User: My target is an IPT/TIG domain of human Plexin-B3, and my binder is a nanobody.

Target: ARPYRLKPGHVLDVEGEGLNLGISKEEVRVHIGRGECLVKTLTRTHLYCEPPAHAPQPANGSGLPQFVVQMGNVQLALGPVQYEAE

Starting nanobody: EVQLVESGGGLVQPGGSLTLSCAASGSSFSNYAFAWYRQAPGKKRELVAGIGLGGSTSYMDSVKGRFTISRDNAKNSVYLQMNSLRAEDTAVYYCAAMDLELTGKGSLYFYWGQGTLVTVSS

This is the structural model for those sequences.
């Protein structure tokens, strides 16, 4: 899969259905490598988070940082993120 | 867009095993991460296991070592192998697919199956 291309300065809008089933905003973390996309809103259909302004270091020390949604003890890696120039 | 159909649920005695299947149809299967959720009567739906695009897996603590999530991209299917079942594992089990949209907005789409019932009882 292609890396997700992230434009600095934009809030990420995660759309879905049932996003808050069995989990609250306080239990969801969104990671971009070693950085965090700060979750601002979680509804049934949307999760909004503020990504770091600059590309974070990858969690494993090399390559592109991974986009990871953490729900309690379960993590879902959804692919690499590449920050684009403004 | 993907449609998900779960199967393999049933009645099993404590200590027994079941394999749940989740058949996916529609868009490209390999672009989804998948998870199994479960919901017991009177309880919140909870995330049991997940499998990412690259095949990495993770599990809730109470099922680690007993359950195994896997995917078969050739068969467009996701599986949950459940061993050493306990009464507390009784629930309706749901498959979910997640797709991170490759646009500038960064959308994550969630798709749900209809569930399959697992009952662990002597």
């Amino acid at each position: 899969a292609r890396p997700y291309r992230l434009k600095p300065g934009h809030v990420l809008d995660v759309e879905g259905e049932g996003l808050n089933l069995g989990i609250s905003k306080e239990e969801v973390r969104v990671h971009i490598g070693r950085g965090e996309c700060l979750v601002k809103t979680l509804t049934r259909t949307h999760l909004y988070c503020e990504p770091p302004a600059h590309a974070p270091q990858p969690a494993n020390g090399s390559g592109l940082p991974q986009f990871v949604v953490q729900m309690g003890n379960v993590q879902l890696a959804l692919g690499p993120v590449q920050y684009e120039a403004e | 867009e993907v449609q998900l159909v779960e199967s393999g649920g049933g009645l099993v005695q404590p200590g027994g095993s079941l394999t749940l299947s989740c058949a996916a149809s529609g868009s490209s299967f390999s672009n989804y991460a998948f998870a199994w959720y479960r919901q017991a009567p009177g309880k919140k739906r909870e995330l049991v296991a997940g499998i990412g695009l690259g095949g990495s897996t993770s599990y809730m603590d109470s099922v680690k070592g007993r359950f195994t999530i896997s995917r078969d991209n050739a068969k467009n299917s996701v599986y949950l192998q459940m061993n050493s079942l306990r009464a507390e594992d009784t629930a309706v089990y749901y498959c979910a697919a997640m797709d991170l949209e490759l646009t500038g907005k960064g959308s994550l789409y969630f798709y749900w199956g209809q569930g399959t019932l697992v009952t662990v009882s002597s």

What is the site like?

Expert: It includes a target strand running through V14, E15 and E17, beside a hydrophobic surface containing L19, F67, L76 and L78. Numbering is sequential along each chain, without an antibody scheme. All structures and binding effects here are computed predictions, not laboratory measurements. Each trial alters the template, meaning the best binder so far.

User: What does swapping S to R at position 107 in CDR3 do?

Expert: The serine only grazes target D13, V14 and E15. Predicted affinity is essentially unchanged. Arginine forms salt bridges with target D13 and E15, but binder L100 and L102 lose packing, which may cancel the benefit.

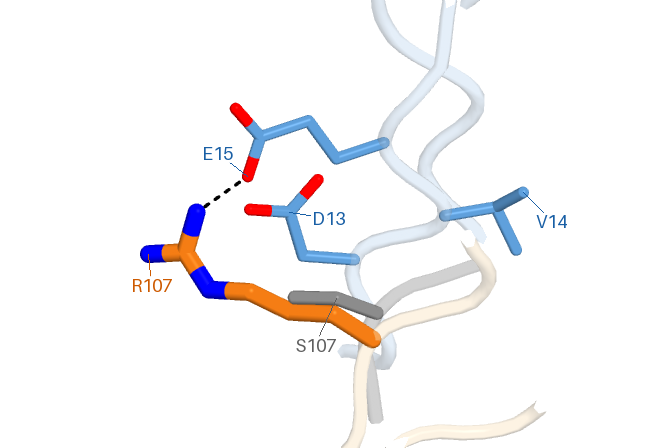
S to R at position 107, with the old side chain gray, the new one orange, and target D13, V14 and E15 blue. In every panel, a dashed line is a polar contact in that particular model; only those that persist from model to model count as bonds in the text.

User: And S to T at position 28 with L to I at position 108?

Expert: Binder S28, in CDR1, has no stable contact, while L108 rests on target V14 and pairs backbones with E15. The design is about as likely to bind, by the model, so neither swap is kept. Threonine stays uninvolved, and isoleucine adds target L19 and a backbone bond to E17, apparently too little to matter.

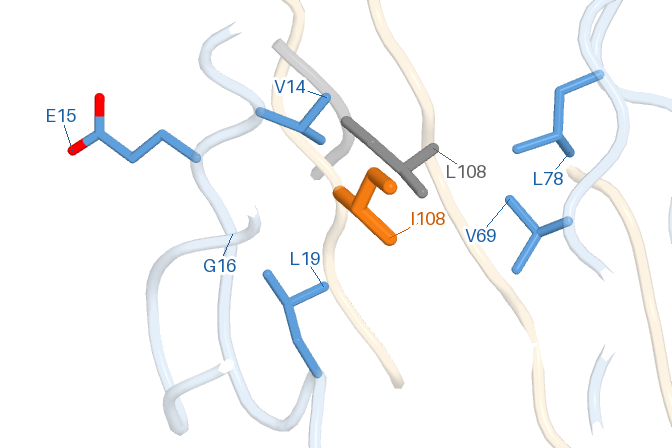
L to I at position 108, near target V14, E15 and L19.

User: What about S to R at both positions 56 and 107?

Expert: Binder S56, in CDR2, skims target A77, and S107 skims the strand. Expected affinity holds level, and the template stays. Binder R56 hydrogen-bonds to target Q75, while R107 lies against target E15, this time without a salt bridge.

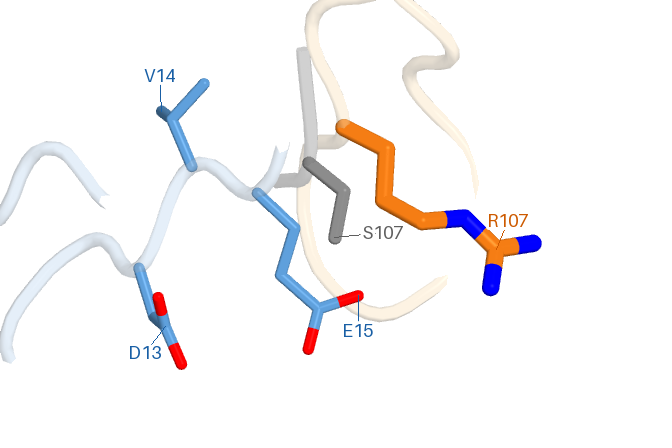
S to R at position 107, beside target D13, V14 and E15.

User: How about Y to E at position 109 with F to D at position 110?

Expert: Binder Y109 hydrogen-bonds to target E15, and binder F110 covers target L19. The pair is expected to reduce affinity and is dropped. No reliable binding arrangement emerges. Trading aromatic rings for negative charges beside an acidic strand plausibly costs packing and adds repulsion.

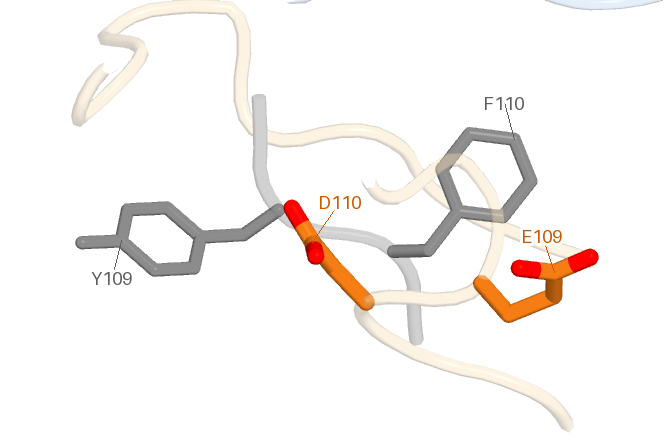
Y to E at position 109 and F to D at position 110, with the old binder overlaid on the new pose.

User: G to F at position 106 with L to R at position 108?

Expert: The glycine brushes target Y4, D13 and V14, and the leucine sits on V14. This variant is less likely to bind, by the model, and is set aside. Its placement is uncertain. A charge facing hydrophobic surface could be responsible, as could the bulky ring.

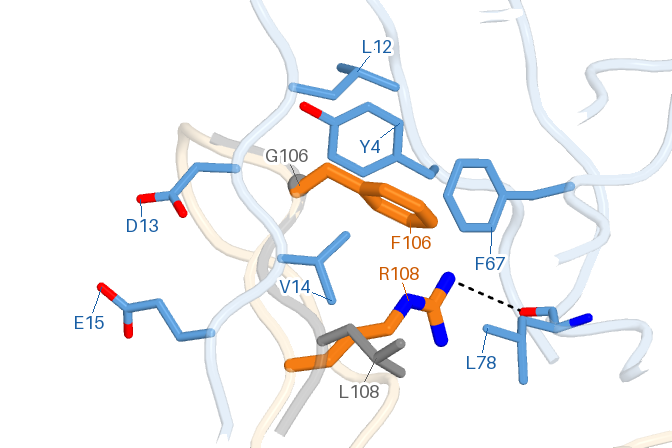
G to F at position 106 and L to R at position 108, near target Y4, V14 and F67.

User: What happens with L to Y at position 100 and G to V at position 106?

Expert: The CDR3 leucine contacts target F67 and L78, while the glycine has little contact. Predicted affinity hardly moves, leaving the template in place. Valine nestles against target Y4, L12, V14 and F67 and bonds to E15's backbone. Tyrosine keeps target L78 and reaches A1 but leaves F67, so gains and losses may balance.

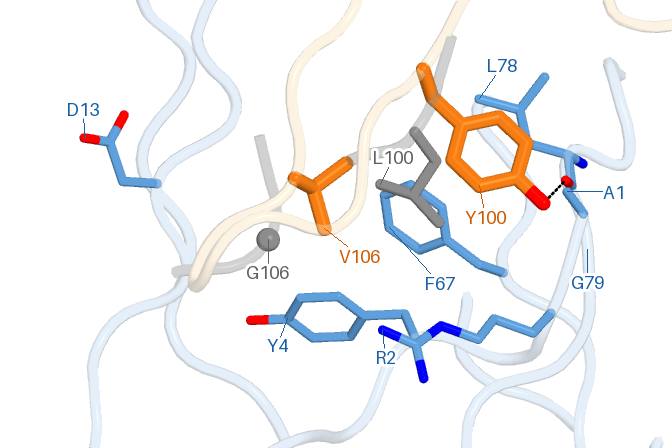
L to Y at position 100 and G to V at position 106, near target Y4, F67 and L78.

User: In CDR2, L to Y at position 53 with S to I at position 58?

Expert: The leucine touches target L78 and pairs backbones with A77. The serine lies on target V74 and hydrogen-bonds to Q75's backbone. These swaps are expected to reduce affinity and are discarded. The binder cannot be placed confidently; crowding or loss of the serine hydroxyl may contribute.

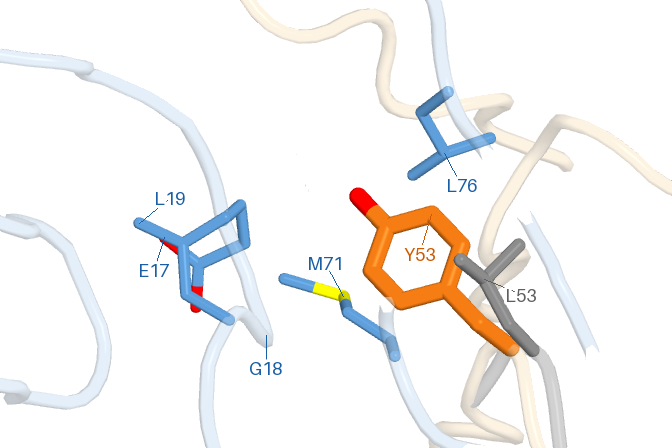
L to Y at position 53, with the old binder overlaid on the new pose, near target E17, L19 and M71.

User: K to R at position 105 alone?

Expert: This CDR3 lysine just reaches target Y4 and D13. Binding is about equally likely, by the model, so lysine stays. Arginine finds no lasting partner, which may explain the tie.

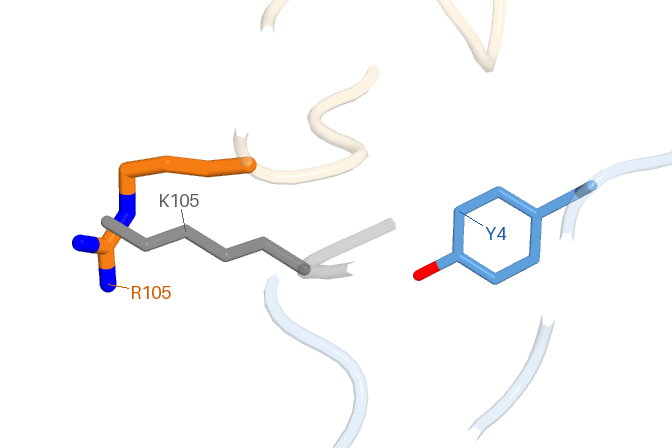
K to R at position 105, beside target Y4.

User: S to E at position 107 with Y to D at position 109?

Expert: Both old residues border target E15, the tyrosine hydrogen-bonding to it. Reduced affinity is expected, and the template stands. No dependable pose results, and repulsion from target D13, E15 and E17 is a reasonable suspicion.

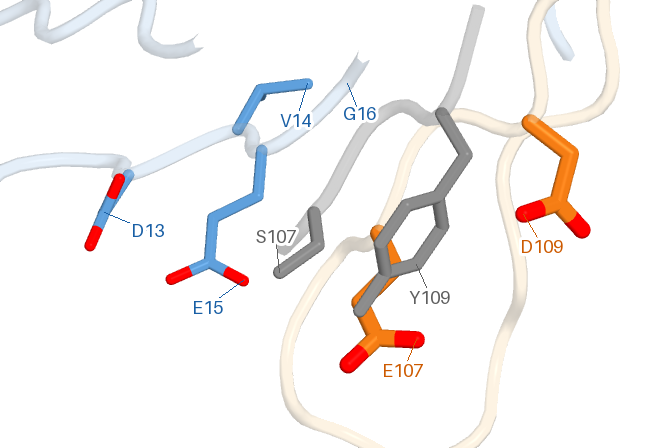
S to E at position 107 and Y to D at position 109, along target D13 to G16.

User: What does S to Y at position 58 do?

Expert: It removes the serine that meets target V74 and Q75. The model rates the design less likely to bind, so serine remains. The pose is unresolved, but this single swap suggests that the position needs a small side chain, its short-range hydrogen bond, or both.

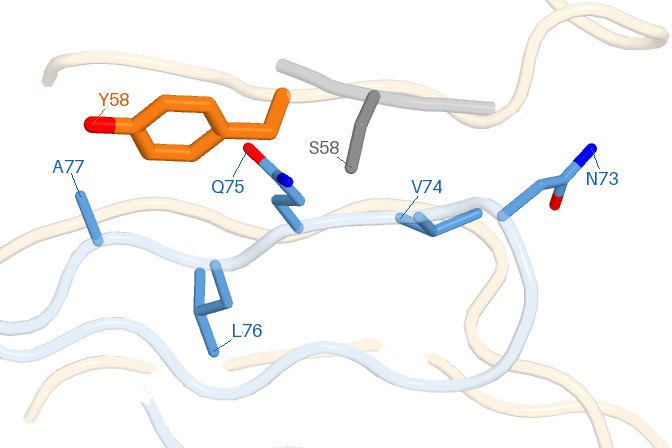
S to Y at position 58, beside target V74 and Q75.

User: G to Y at position 52 with L to S at position 108?

Expert: The CDR2 glycine lightly meets target A77, and the leucine covers target V14. The combination is expected to reduce affinity and is not retained. Without a trustworthy pose, lost hydrophobic packing cannot be separated from possible crowding by tyrosine.

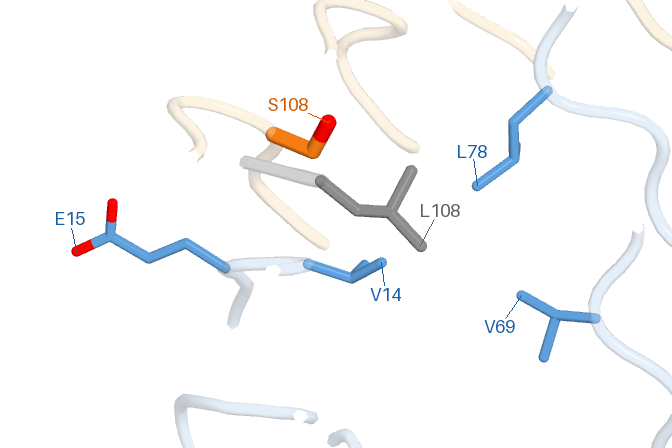
L to S at position 108, near target V14, V69 and L78.

User: S to H at position 58 with S to Y at position 107?

Expert: The first serine bonds to target Q75, and the second grazes the strand. By the model, binding becomes less likely, so both serines stay. No clear pose forms. This fits the other enlargements at binder position 58, though the tyrosine may share the blame.

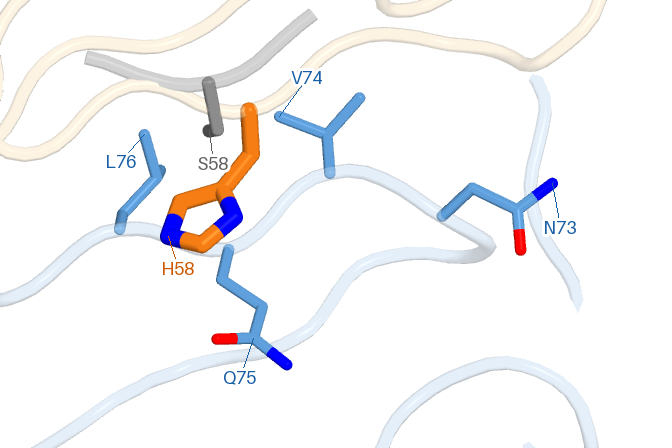
S to H at position 58, along target N73 to L76.

User: A to I at position 35 with L to I at position 100?

Expert: The CDR1 alanine scarcely reaches target L76, and the leucine rests on target F67 and L78. No real affinity change is predicted, and neither swap is adopted. Binder I100 preserves those contacts, while I35 packs against target M71 and L76 without evident benefit.

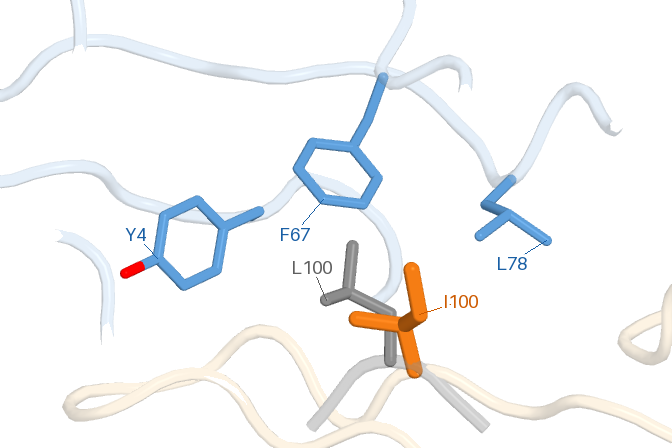
L to I at position 100, near target Y4, F67 and L78.

User: G to I at position 106 with L to I at position 108?

Expert: The glycine brushes target Y4, D13 and V14, while the leucine meets V14 and E15's backbone. The pair is expected to enhance affinity, and this design becomes the template. Binder I106 packs against target Y4, L12, V14 and F67, and binder I108 against target V14, L19, V69, L76 and L78. Both bond to target E15's backbone, and I108 also to E17's.

Beta-branched side chains favor extended backbones, so they may support strand pairing while filling the hydrophobic surface. Neither earns sole credit: earlier trials containing binder I108 or the similar V106 only tied.

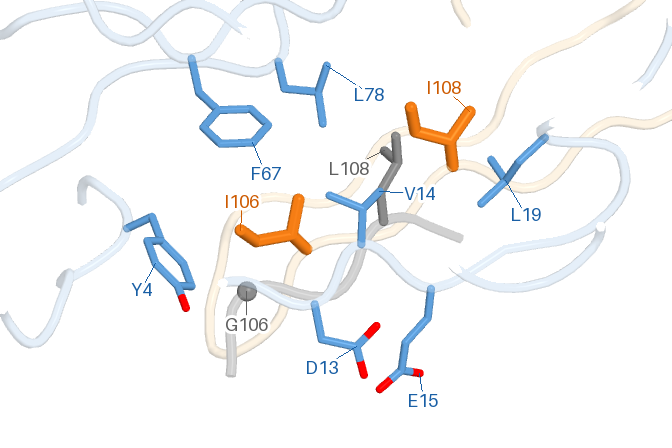
G to I at position 106 and L to I at position 108, near target Y4, V14, L19 and F67.

User: I to W at position 108?

Expert: The isoleucine spans target V14, L19, V69, L76 and L78. Tryptophan makes binding less likely, by the model, so isoleucine stays. The backbone bonds survive, but the ring trades target L76 and L78 for target L47 and M71. Binder I106 also loses target L12 and F67, suggesting that the bulk displaces it.

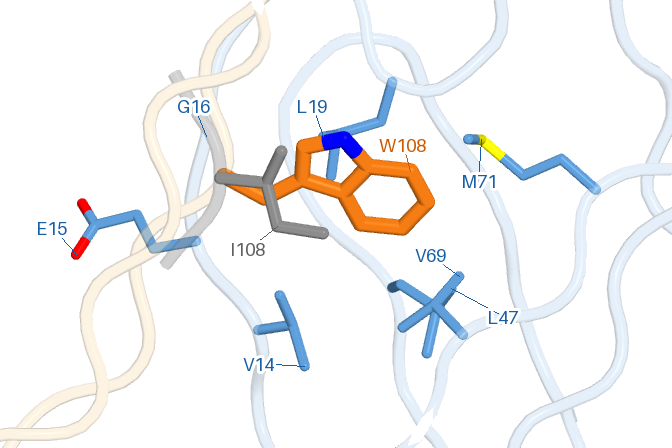
I to W at position 108, near target V14, L19, L47 and M71.

User: G to D at position 52?

Expert: In this template, the glycine has no persistent target contact. The swap is expected to enhance affinity slightly and is carried forward. Aspartate has no stable partner either, so the contacts do not explain the gain.

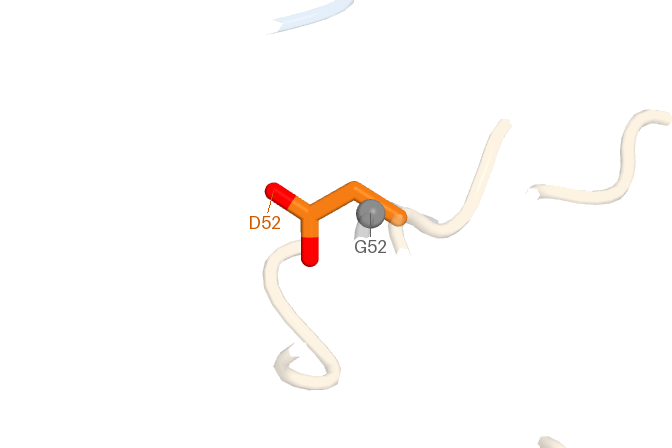
G to D at position 52 of the binder.

User: K to R at position 105 with S to R at position 107?

Expert: The lysine skims target Y4 and E15, and the serine lies against E15. This design is more likely to bind, by the model, and becomes the template. Binder R105 forms a salt bridge with target E15, while R107 only brushes target E15 and L78. In the framework, binder Y37 gains target G22, and binder K44 forms a salt bridge with target E26.

Positive charge probably complements the acidic strand. Each swap alone was neutral in the starting design, however, so the benefit may depend on their pairing or on the swaps already kept.

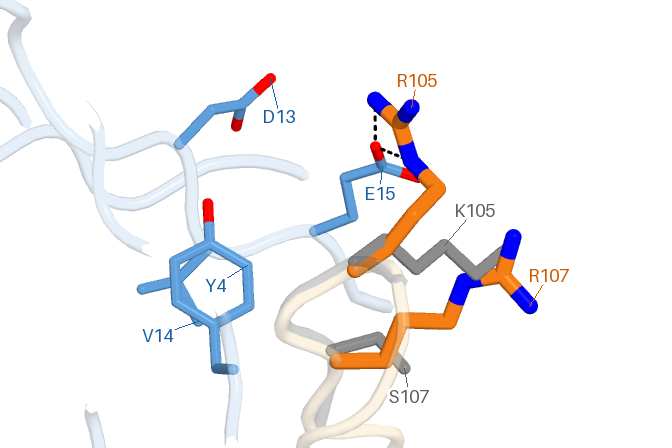
K to R at position 105 and S to R at position 107, near target Y4, D13 and E15.

User: Which design is best overall?

Expert: It is the one carrying D52, R105, I106, R107 and I108: EVQLVESGGGLVQPGGSLTLSCAASGSSFSNYAFAWYRQAPGKKRELVAGIDLGGSTSYMDSVKGRFTISRDNAKNSVYLQMNSLRAEDTAVYYCAAMDLELTGRIRIYFYWGQGTLVTVSS

By the model, it is far more likely to bind than the start, though the predicted interface is only moderately confident.

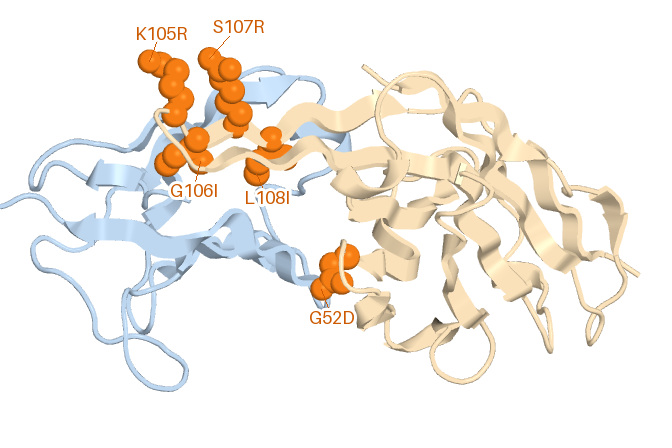
The final complex, with the target pale blue, the binder pale orange and side chains that differ from the start as orange spheres.

User: What does this target want from a binder?

Expert: The predictions favor a CDR3 that pairs backbones with target E15 and E17, with medium-sized, branched hydrophobic side chains at binder positions 106 and 108 and, in that setting, arginines at 105 and 107. Binder M98, L100, L102 and F110 extend the nonpolar contact, supported by framework L47 and W112, while K44 and D61 supply polar contacts.

They also favor keeping the small serine at binder position 58 and the aromatics at 109 and 110. They argue against tryptophan at 108 and, on the evidence of paired swaps only, against arginine or serine there and acidic residues at 107, 109 and 110.